Biochemist: The target is a cytidyltransferase-like domain-containing protein, possibly a single domain of it: MMNPLERLNALPEEITRTFHSDFLFLIGPDNIQHFPVRHWTHEQKLQELTKRFDHSLMVTTWQEHEVIYSPELPVFALIPKNINKK

The starting binder is a nanobody: QVKLQQSGGGLVQPGGSLRLSCAASESISGRTARGWYRQAPGNQRELVATITSGGFITYADSVKGRFTISRDNAKNTVYLQMNNLEPGDTAVYYCNLEVYYNVFSSDDYWGQGTQVTVSS

Predicted complex (target, then binder):
Amino acid sequence: MMNPLERLNALPEEITRTFHSDFLFLIGPDNIQHFPVRHWTHEQKLQELTKRFDHSLMVTTWQEHEVIYSPELPVFALIPKNINKK
Amino acid sequence: QVKLQQSGGGLVQPGGSLRLSCAASESISGRTARGWYRQAPGNQRELVATITSGGFITYADSVKGRFTISRDNAKNTVYLQMNNLEPGDTAVYYCNLEVYYNVFSSDDYWGQGTQVTVSS
Repeated sequence: MMNPLERLNALPEEITRTFHSDFLFLIGPDNIQHFPVRHWTHEQKLQELTKRFDHSLMVTTWQEHEVIYSPELPVFALIPKNINKK
Repeated sequence: QVKLQQSGGGLVQPGGSLRLSCAASESISGRTARGWYRQAPGNQRELVATITSGGFITYADSVKGRFTISRDNAKNTVYLQMNNLEPGDTAVYYCNLEVYYNVFSSDDYWGQGTQVTVSS
């Protein structure tokens, strides 16, 4: 059973500093990847995660960032908060 | 290797219906997503509908309530039932198969494209 908040709290600051709203992050136990989503709506992000996870999605937050996960998967997603609020 | 064969496009009047089919050349096990994308001239290819191997379905907002995606696993085929068609649905429709090795990586397969034209 995976707890994304515990995993995020254990990440080095040098990694968490890279969280930027232009990207969606996929965070596994041994791997972190990101892809550009600057022009995506929130709906499009959820559609992509639905395809990749193939499980029911749960939502939580970490330091104001949206976190999307399934308890049955070792990988979760982080959708960073927009740093530059307009 | 895996081939996707599309059928079912054509010319239809507004308000009409079409059913698109996409047959895969072999059974695909594991985590997959199958679906339909469309591209009108001058536009980027856009998602229309997807269905995952676990049965999770998504639709573009513009087609919700009018289009229905379904599958027949025995025939390795997915279908797109398109009802109440509008001129804005005119596009080349492509079926897609994504085969996921893990959440991070997948291979993509695309059908040849089927023209759907809704006459005004």

Numbering each chain sequentially, where do they meet?

Structural biologist: The structures and binding effects here, however plausible, are computed rather than measured. The nanobody's CDR2 lies along the target helix bearing Q47, T50 and K51, and the following loop, D54 to S56. CDR3 reaches target R52 and a hydrophobic patch of L26, F53 and V75. Binder Y37 hydrogen-bonds to target K51, and binder E98 forms a salt bridge with it.

Biochemist: Does Y100→R in CDR3 increase binding, decrease it or leave it unchanged?

Structural biologist: It increases predicted binding. The tyrosine rests against target K51 and R52. Arginine keeps only R52, a like charge, and binder F104 loses its backbone hydrogen bond to that residue. These contacts don't explain the gain, but this becomes the working design, on which further mutations are made and judged.

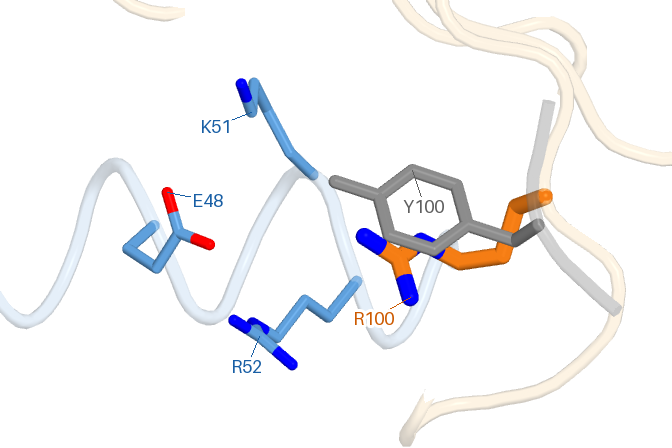
Y100→R, with the old side chain gray, the new one orange, and target E48, K51 and R52 blue. Here and below, any dashes link polar atoms that lie close in one sampled model; the text follows the consensus of the predictions, so the two can differ.

Biochemist: How would you characterise the effect of F56→P, T58→S and R100→Y together?

Structural biologist: Very unfavourable: predicted binding suffers greatly. In CDR2, F56 normally lies against target T50, D54, H55 and S56, and T58 against target Q47 and T50. The variant can't be placed reliably. Trimming both side chains may compound the cost of undoing R100.

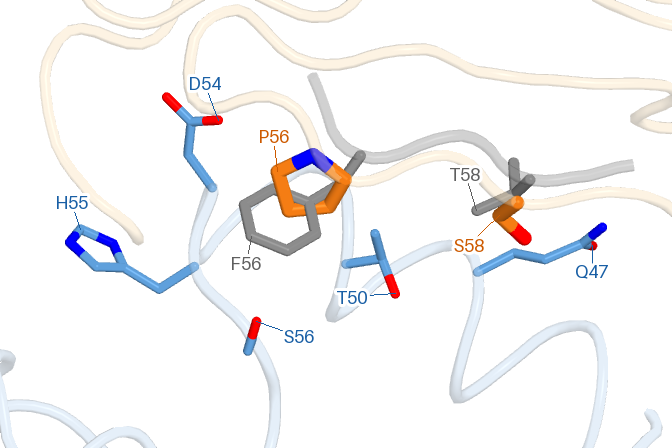
F56→P and T58→S beside target Q47, T50, D54, H55 and S56.

Biochemist: What is the binding outcome of T32→I in CDR1?

Structural biologist: Essentially unchanged in the prediction. Threonine only grazes target D54 and isoleucine makes no lasting contact, so little seems at stake. The working design keeps T32.

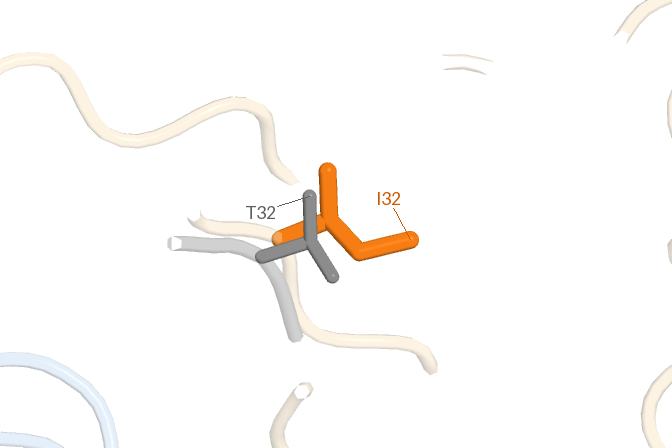
T32→I, with no target residue near enough to draw.

Biochemist: Is it true that R100→G would leave binding unaffected?

Structural biologist: No, binding is expected to drop. Glycine gives up arginine's contact with target R52. New contacts from binder D61 to target E43 and binder V103 to target R52 apparently don't compensate, so R100 stays.

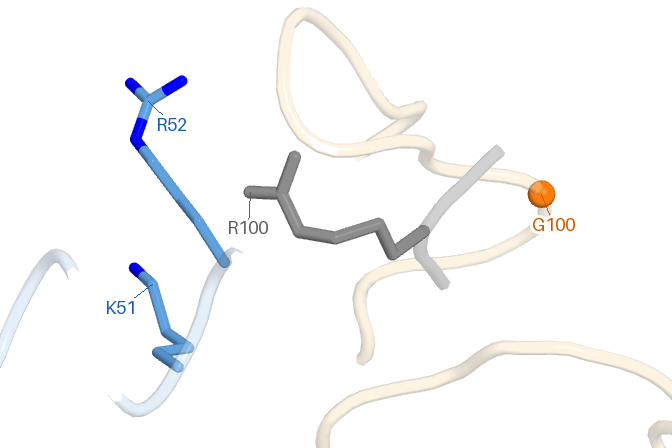
R100→G beside target K51 and R52.

Biochemist: If we make F104→L in CDR3, do we lose affinity?

Structural biologist: Yes, predicted affinity falls. Phenylalanine covers target L26, N31, Q33 and V75, whereas the leucine design has no dependable binding geometry. Leucine is also hydrophobic, so the ring's size or flatness probably matters.

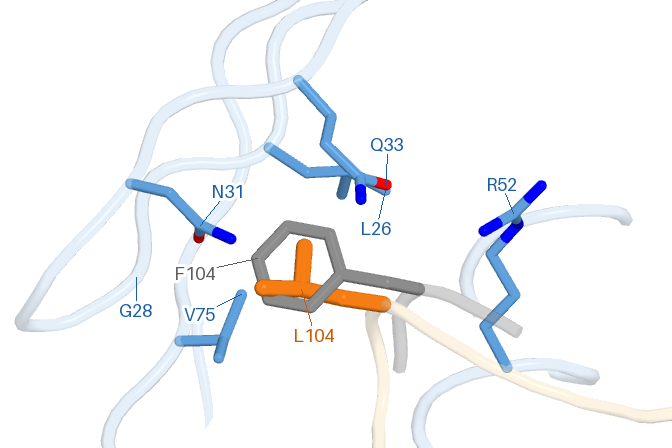
F104→L among target L26, N31, Q33 and V75.

Biochemist: Would you class binding after F56→L as increased, decreased or unchanged?

Structural biologist: Decreased, as modelled. Leucine still meets target T50, D54 and H55 but misses S56. Binder S53 also loses its hydrogen bond to target D54, although binder D61 gains contact with target E43. The smaller side chain may support this loop less well.

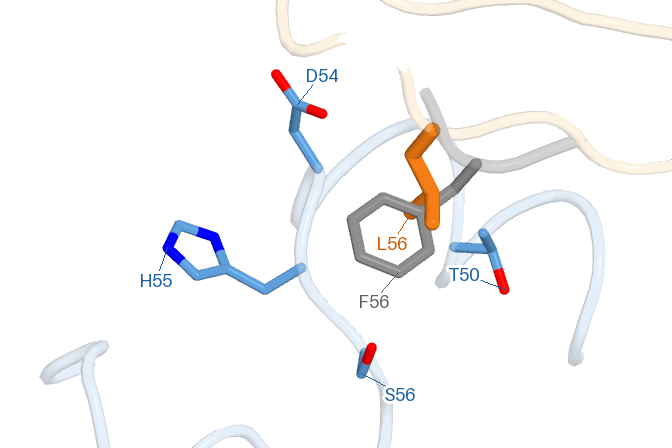
F56→L beside target T50, D54, H55 and S56.

Biochemist: And the effect of F56→K?

Structural biologist: Strongly unfavourable for predicted binding, with no trustworthy arrangement of the complex. A flexible lysine may replace the ring's broad surface poorly, even with acidic target D54 nearby. The working design keeps F56.

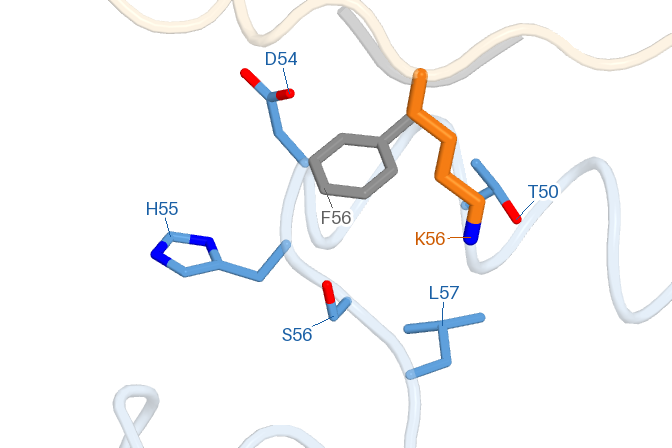
F56→K laid onto the earlier design's pose, near target T50, D54, H55 and S56.

Biochemist: Characterise the outcome of G54→N, Y59→R and F104→L together.

Structural biologist: Severely impaired binding is predicted. In CDR2, the backbones of G54 and Y59 hydrogen-bond to target D54 and Q47 respectively, and the variant's contacts are too uncertain to read. F104→L hurts alone, but the other mutations' shares can't be separated.

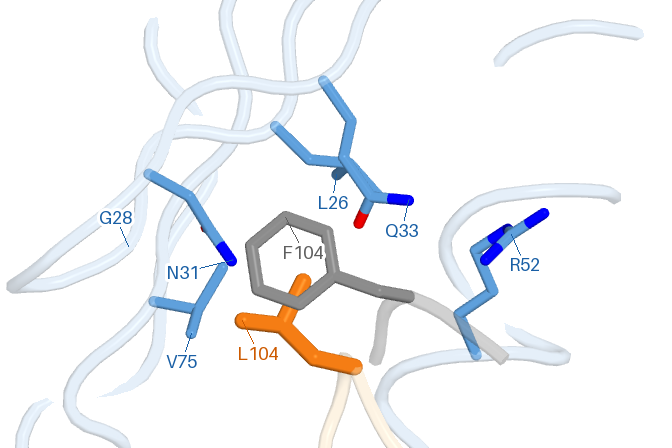
F104→L in the combined design, with target L26, N31, Q33 and V75.

Biochemist: Would T50→W in the binder's CDR2 leave binding unaffected?

Structural biologist: No, predicted binding rises. Threonine touches only target K51, while tryptophan spreads across target Q47, T50 and K51. Binder R31 also gains contact with target D54. Wider coverage of the helix seems to outweigh losses nearby, including binder Y59's backbone bond to target Q47. W50 joins R100 in the working design.

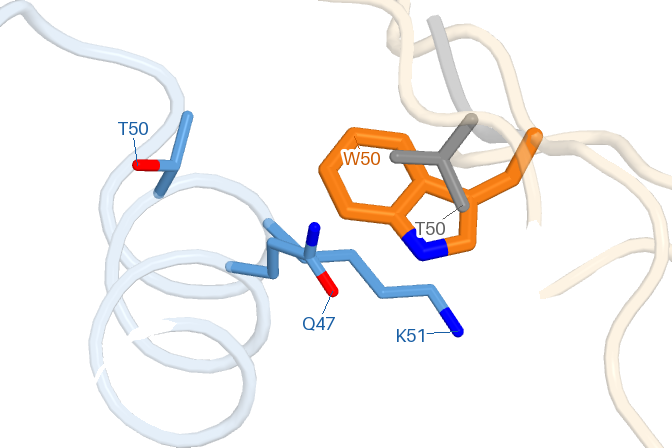
Binder T50→W beside target Q47, T50 and K51.

Biochemist: If we make T52→I, F56→R and T58→I, all in CDR2, do we lose affinity?

Structural biologist: Yes, modelled affinity falls, and the binder shifts. I58 adds target T50 to its Q47 contact, but I52 loses threonine's hydrogen bond to target D54, and R56 only skims the surface phenylalanine covered. Binder S53 and G54 lose their bonds to D54 too, which a new salt bridge from binder R31 apparently can't offset.

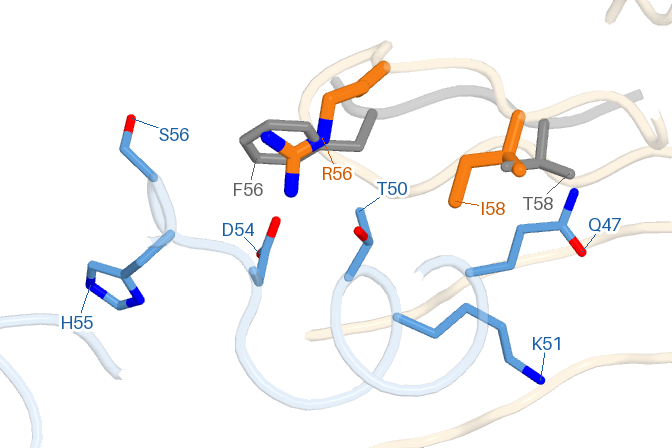
F56→R and T58→I with target Q47, T50, D54 and H55.

Biochemist: Does F56→R alone increase binding, decrease it or leave it unchanged?

Structural biologist: It decreases computed binding. Arginine retains target T50, D54 and H55 and hydrogen-bonds to S56, while binder R31 loses its packing against D54. Such similar contacts don't clearly explain the drop.

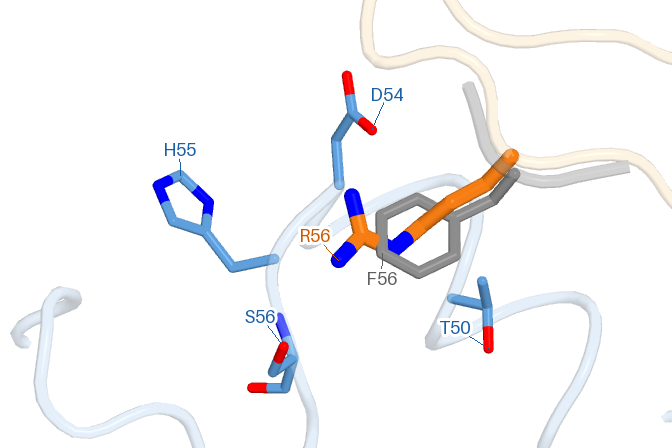
F56→R beside target T50, D54, H55 and S56.

Biochemist: How would you characterise N102→S in CDR3?

Structural biologist: Neutral: predicted binding is about the same. Neither side chain engages the target consistently, and the working design retains N102.

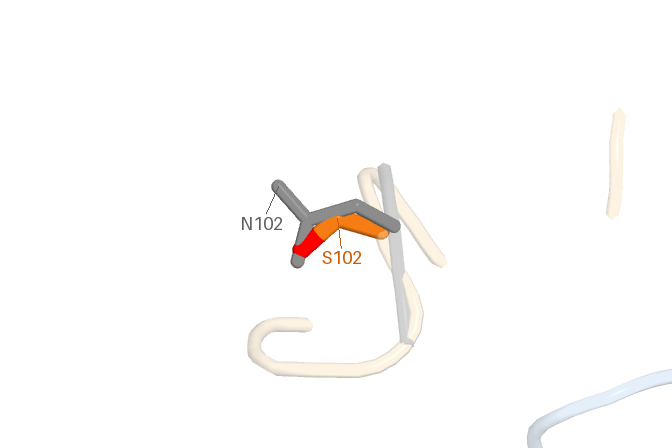
N102→S, with no target residue close enough to show.

Biochemist: What is the outcome of F56→R, Y59→I and V103→I?

Structural biologist: Greatly impaired binding, by prediction. R56 forms a salt bridge with target D54, and position 59 stays off the target. In CDR3, I103 keeps valine's contacts with target L26, F53 and V75 and adds packing against R52. However, binder W50, T52 and S53 lose contacts with target Q47, K51 and D54 respectively. The larger I103 might unsettle the fit, but it isn't tested alone.

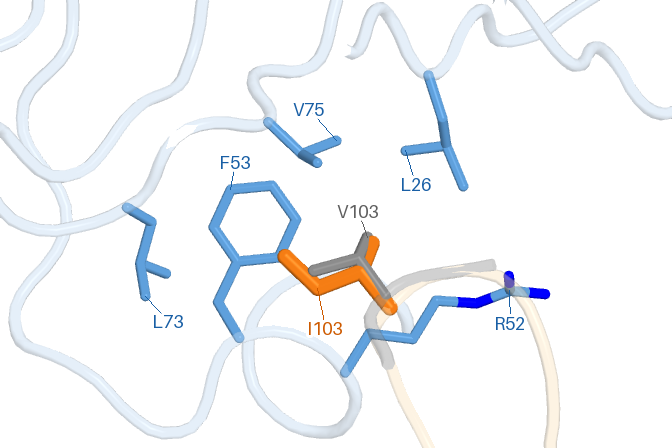
V103→I among target L26, R52, F53, L73 and V75.

Biochemist: Is it true that R100→W would leave binding unaffected?

Structural biologist: No, predicted binding drops sharply. Arginine lies along target R52, but the tryptophan design can't be positioned with confidence. Since tyrosine and glycine also trail arginine, this spot may suit a long, flexible side chain.

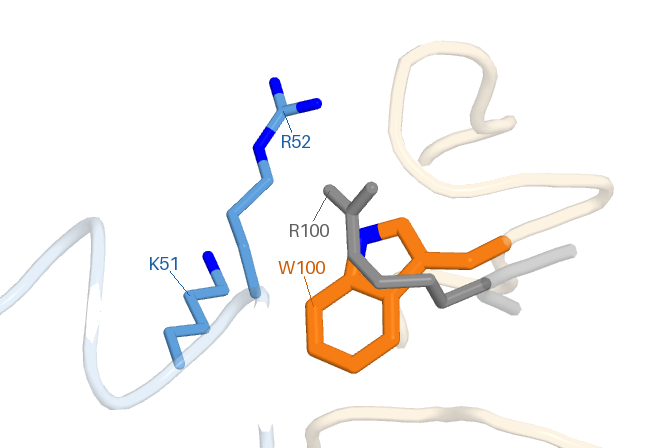
R100→W beside target K51 and R52.

Biochemist: Do we lose affinity with S53→T, F56→I and V103→T?

Structural biologist: Yes, a large loss is expected, and the new contacts are uncertain. The mutations alter a hydrogen-bond partner of target D54, the ring against that loop, and the valine against target L26, F53 and V75. Burying a hydroxyl in that patch could be costly, though no single mutation can be blamed.

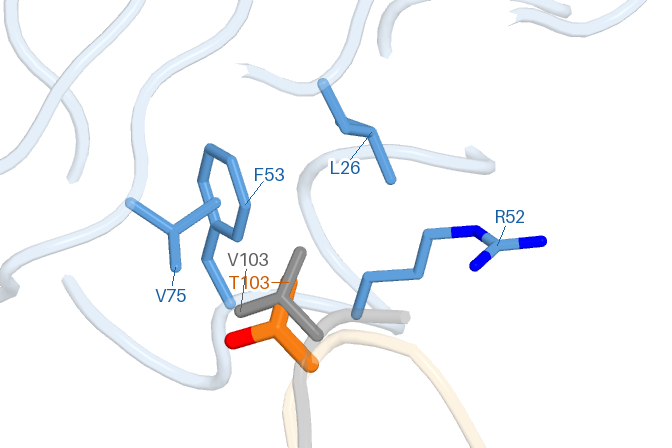
V103→T among target L26, R52, F53 and V75.

Biochemist: Classify binding with T52→I alone: increased, decreased or unchanged?

Structural biologist: Greatly decreased in the prediction, with no reliable placement. Threonine touches target K51 and hydrogen-bonds to D54, a bond isoleucine's side chain cannot make. Both designs carrying I52 fare poorly, suggesting the hydroxyl matters.

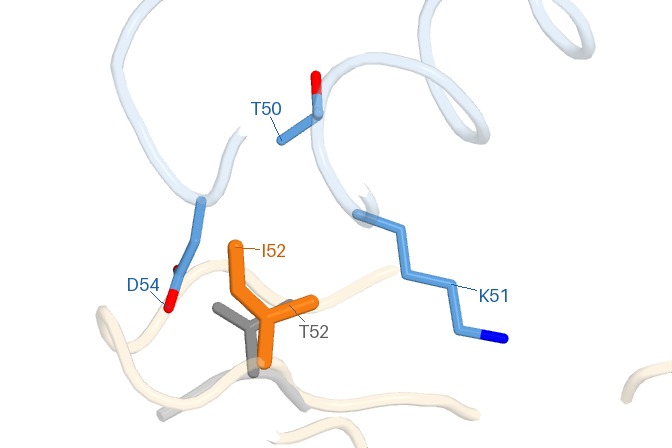
T52→I laid onto the earlier design's pose, near target T50, K51 and D54.

Biochemist: Characterise the effect of F104→E.

Structural biologist: Highly unfavourable: modelled binding suffers badly. The ring that covers target L26, N31, Q33 and V75 is gone, and no convincing complex emerges. A carboxylate probably pays heavily for shedding water beside leucine and valine.

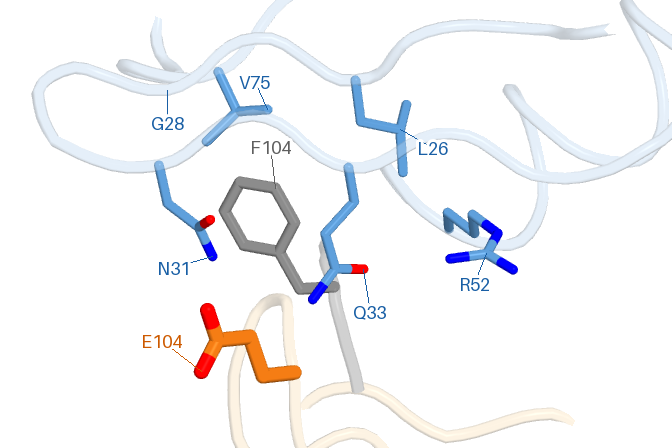
F104→E laid onto the earlier design's pose, among target L26, N31, Q33 and V75.

Biochemist: And the binding outcome of F56→R, T58→I and Y59→I?

Structural biologist: Improved binding is predicted, and all three enter the working design. R56 gives up phenylalanine's contacts with target T50 and S56 but stays against H55, and holds D54 through a salt bridge and a hydrogen bond to its backbone. I58 reaches target T50 as well as Q47, and position 59, previously clear of the target, brushes E43. Framework L47 gains contact with target Q47, and framework D61 a backbone bond to target E43, while binder R31 loses its bonds to the target backbone. Because F56→R alone hurts, the gain seems to need one or both isoleucines, perhaps with I58 covering surface the ring vacates.

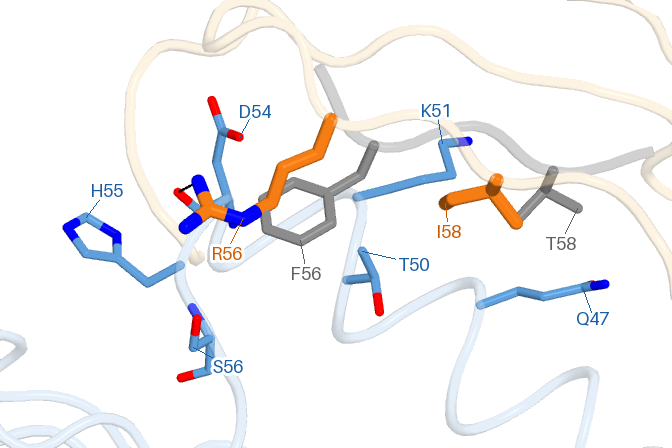
F56→R and T58→I beside target Q47, T50, D54 and H55.

Biochemist: Which design is best overall?

Structural biologist: That one, which is predicted to bind far better than the start. It carries T50→W, F56→R, T58→I, Y59→I and Y100→R: QVKLQQSGGGLVQPGGSLRLSCAASESISGRTARGWYRQAPGNQRELVAWITSGGRIIIADSVKGRFTISRDNAKNTVYLQMNNLEPGDTAVYYCNLEVRYNVFSSDDYWGQGTQVTVSS

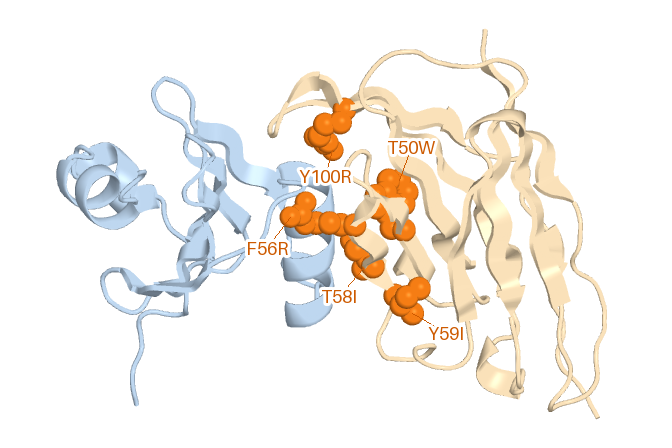
The whole final complex, with the target pale blue, the binder pale orange and side chains that differ from the start as orange spheres.

Biochemist: So what does this target want from a binder?

Structural biologist: The predictions favour a broad aromatic at binder position 50 against the helix, and arginine at 100 alongside target R52. They favour keeping V103 and F104 on the hydrophobic patch, with firmer evidence for F104, and T52's hydroxyl and G54's backbone bonded to target D54. Binder Y37 and E98 hold target K51, though neither is varied. Position 56 depends on its neighbours: phenylalanine beats each lone replacement tried, yet arginine does well with I58 and I59.

They argue against isoleucine at 52, leucine or lysine at 56, glycine or bulky aromatics at 100, and leucine or glutamate at 104. The mutations tried at 32 and 102, which hardly meet the target, offer no predicted gain.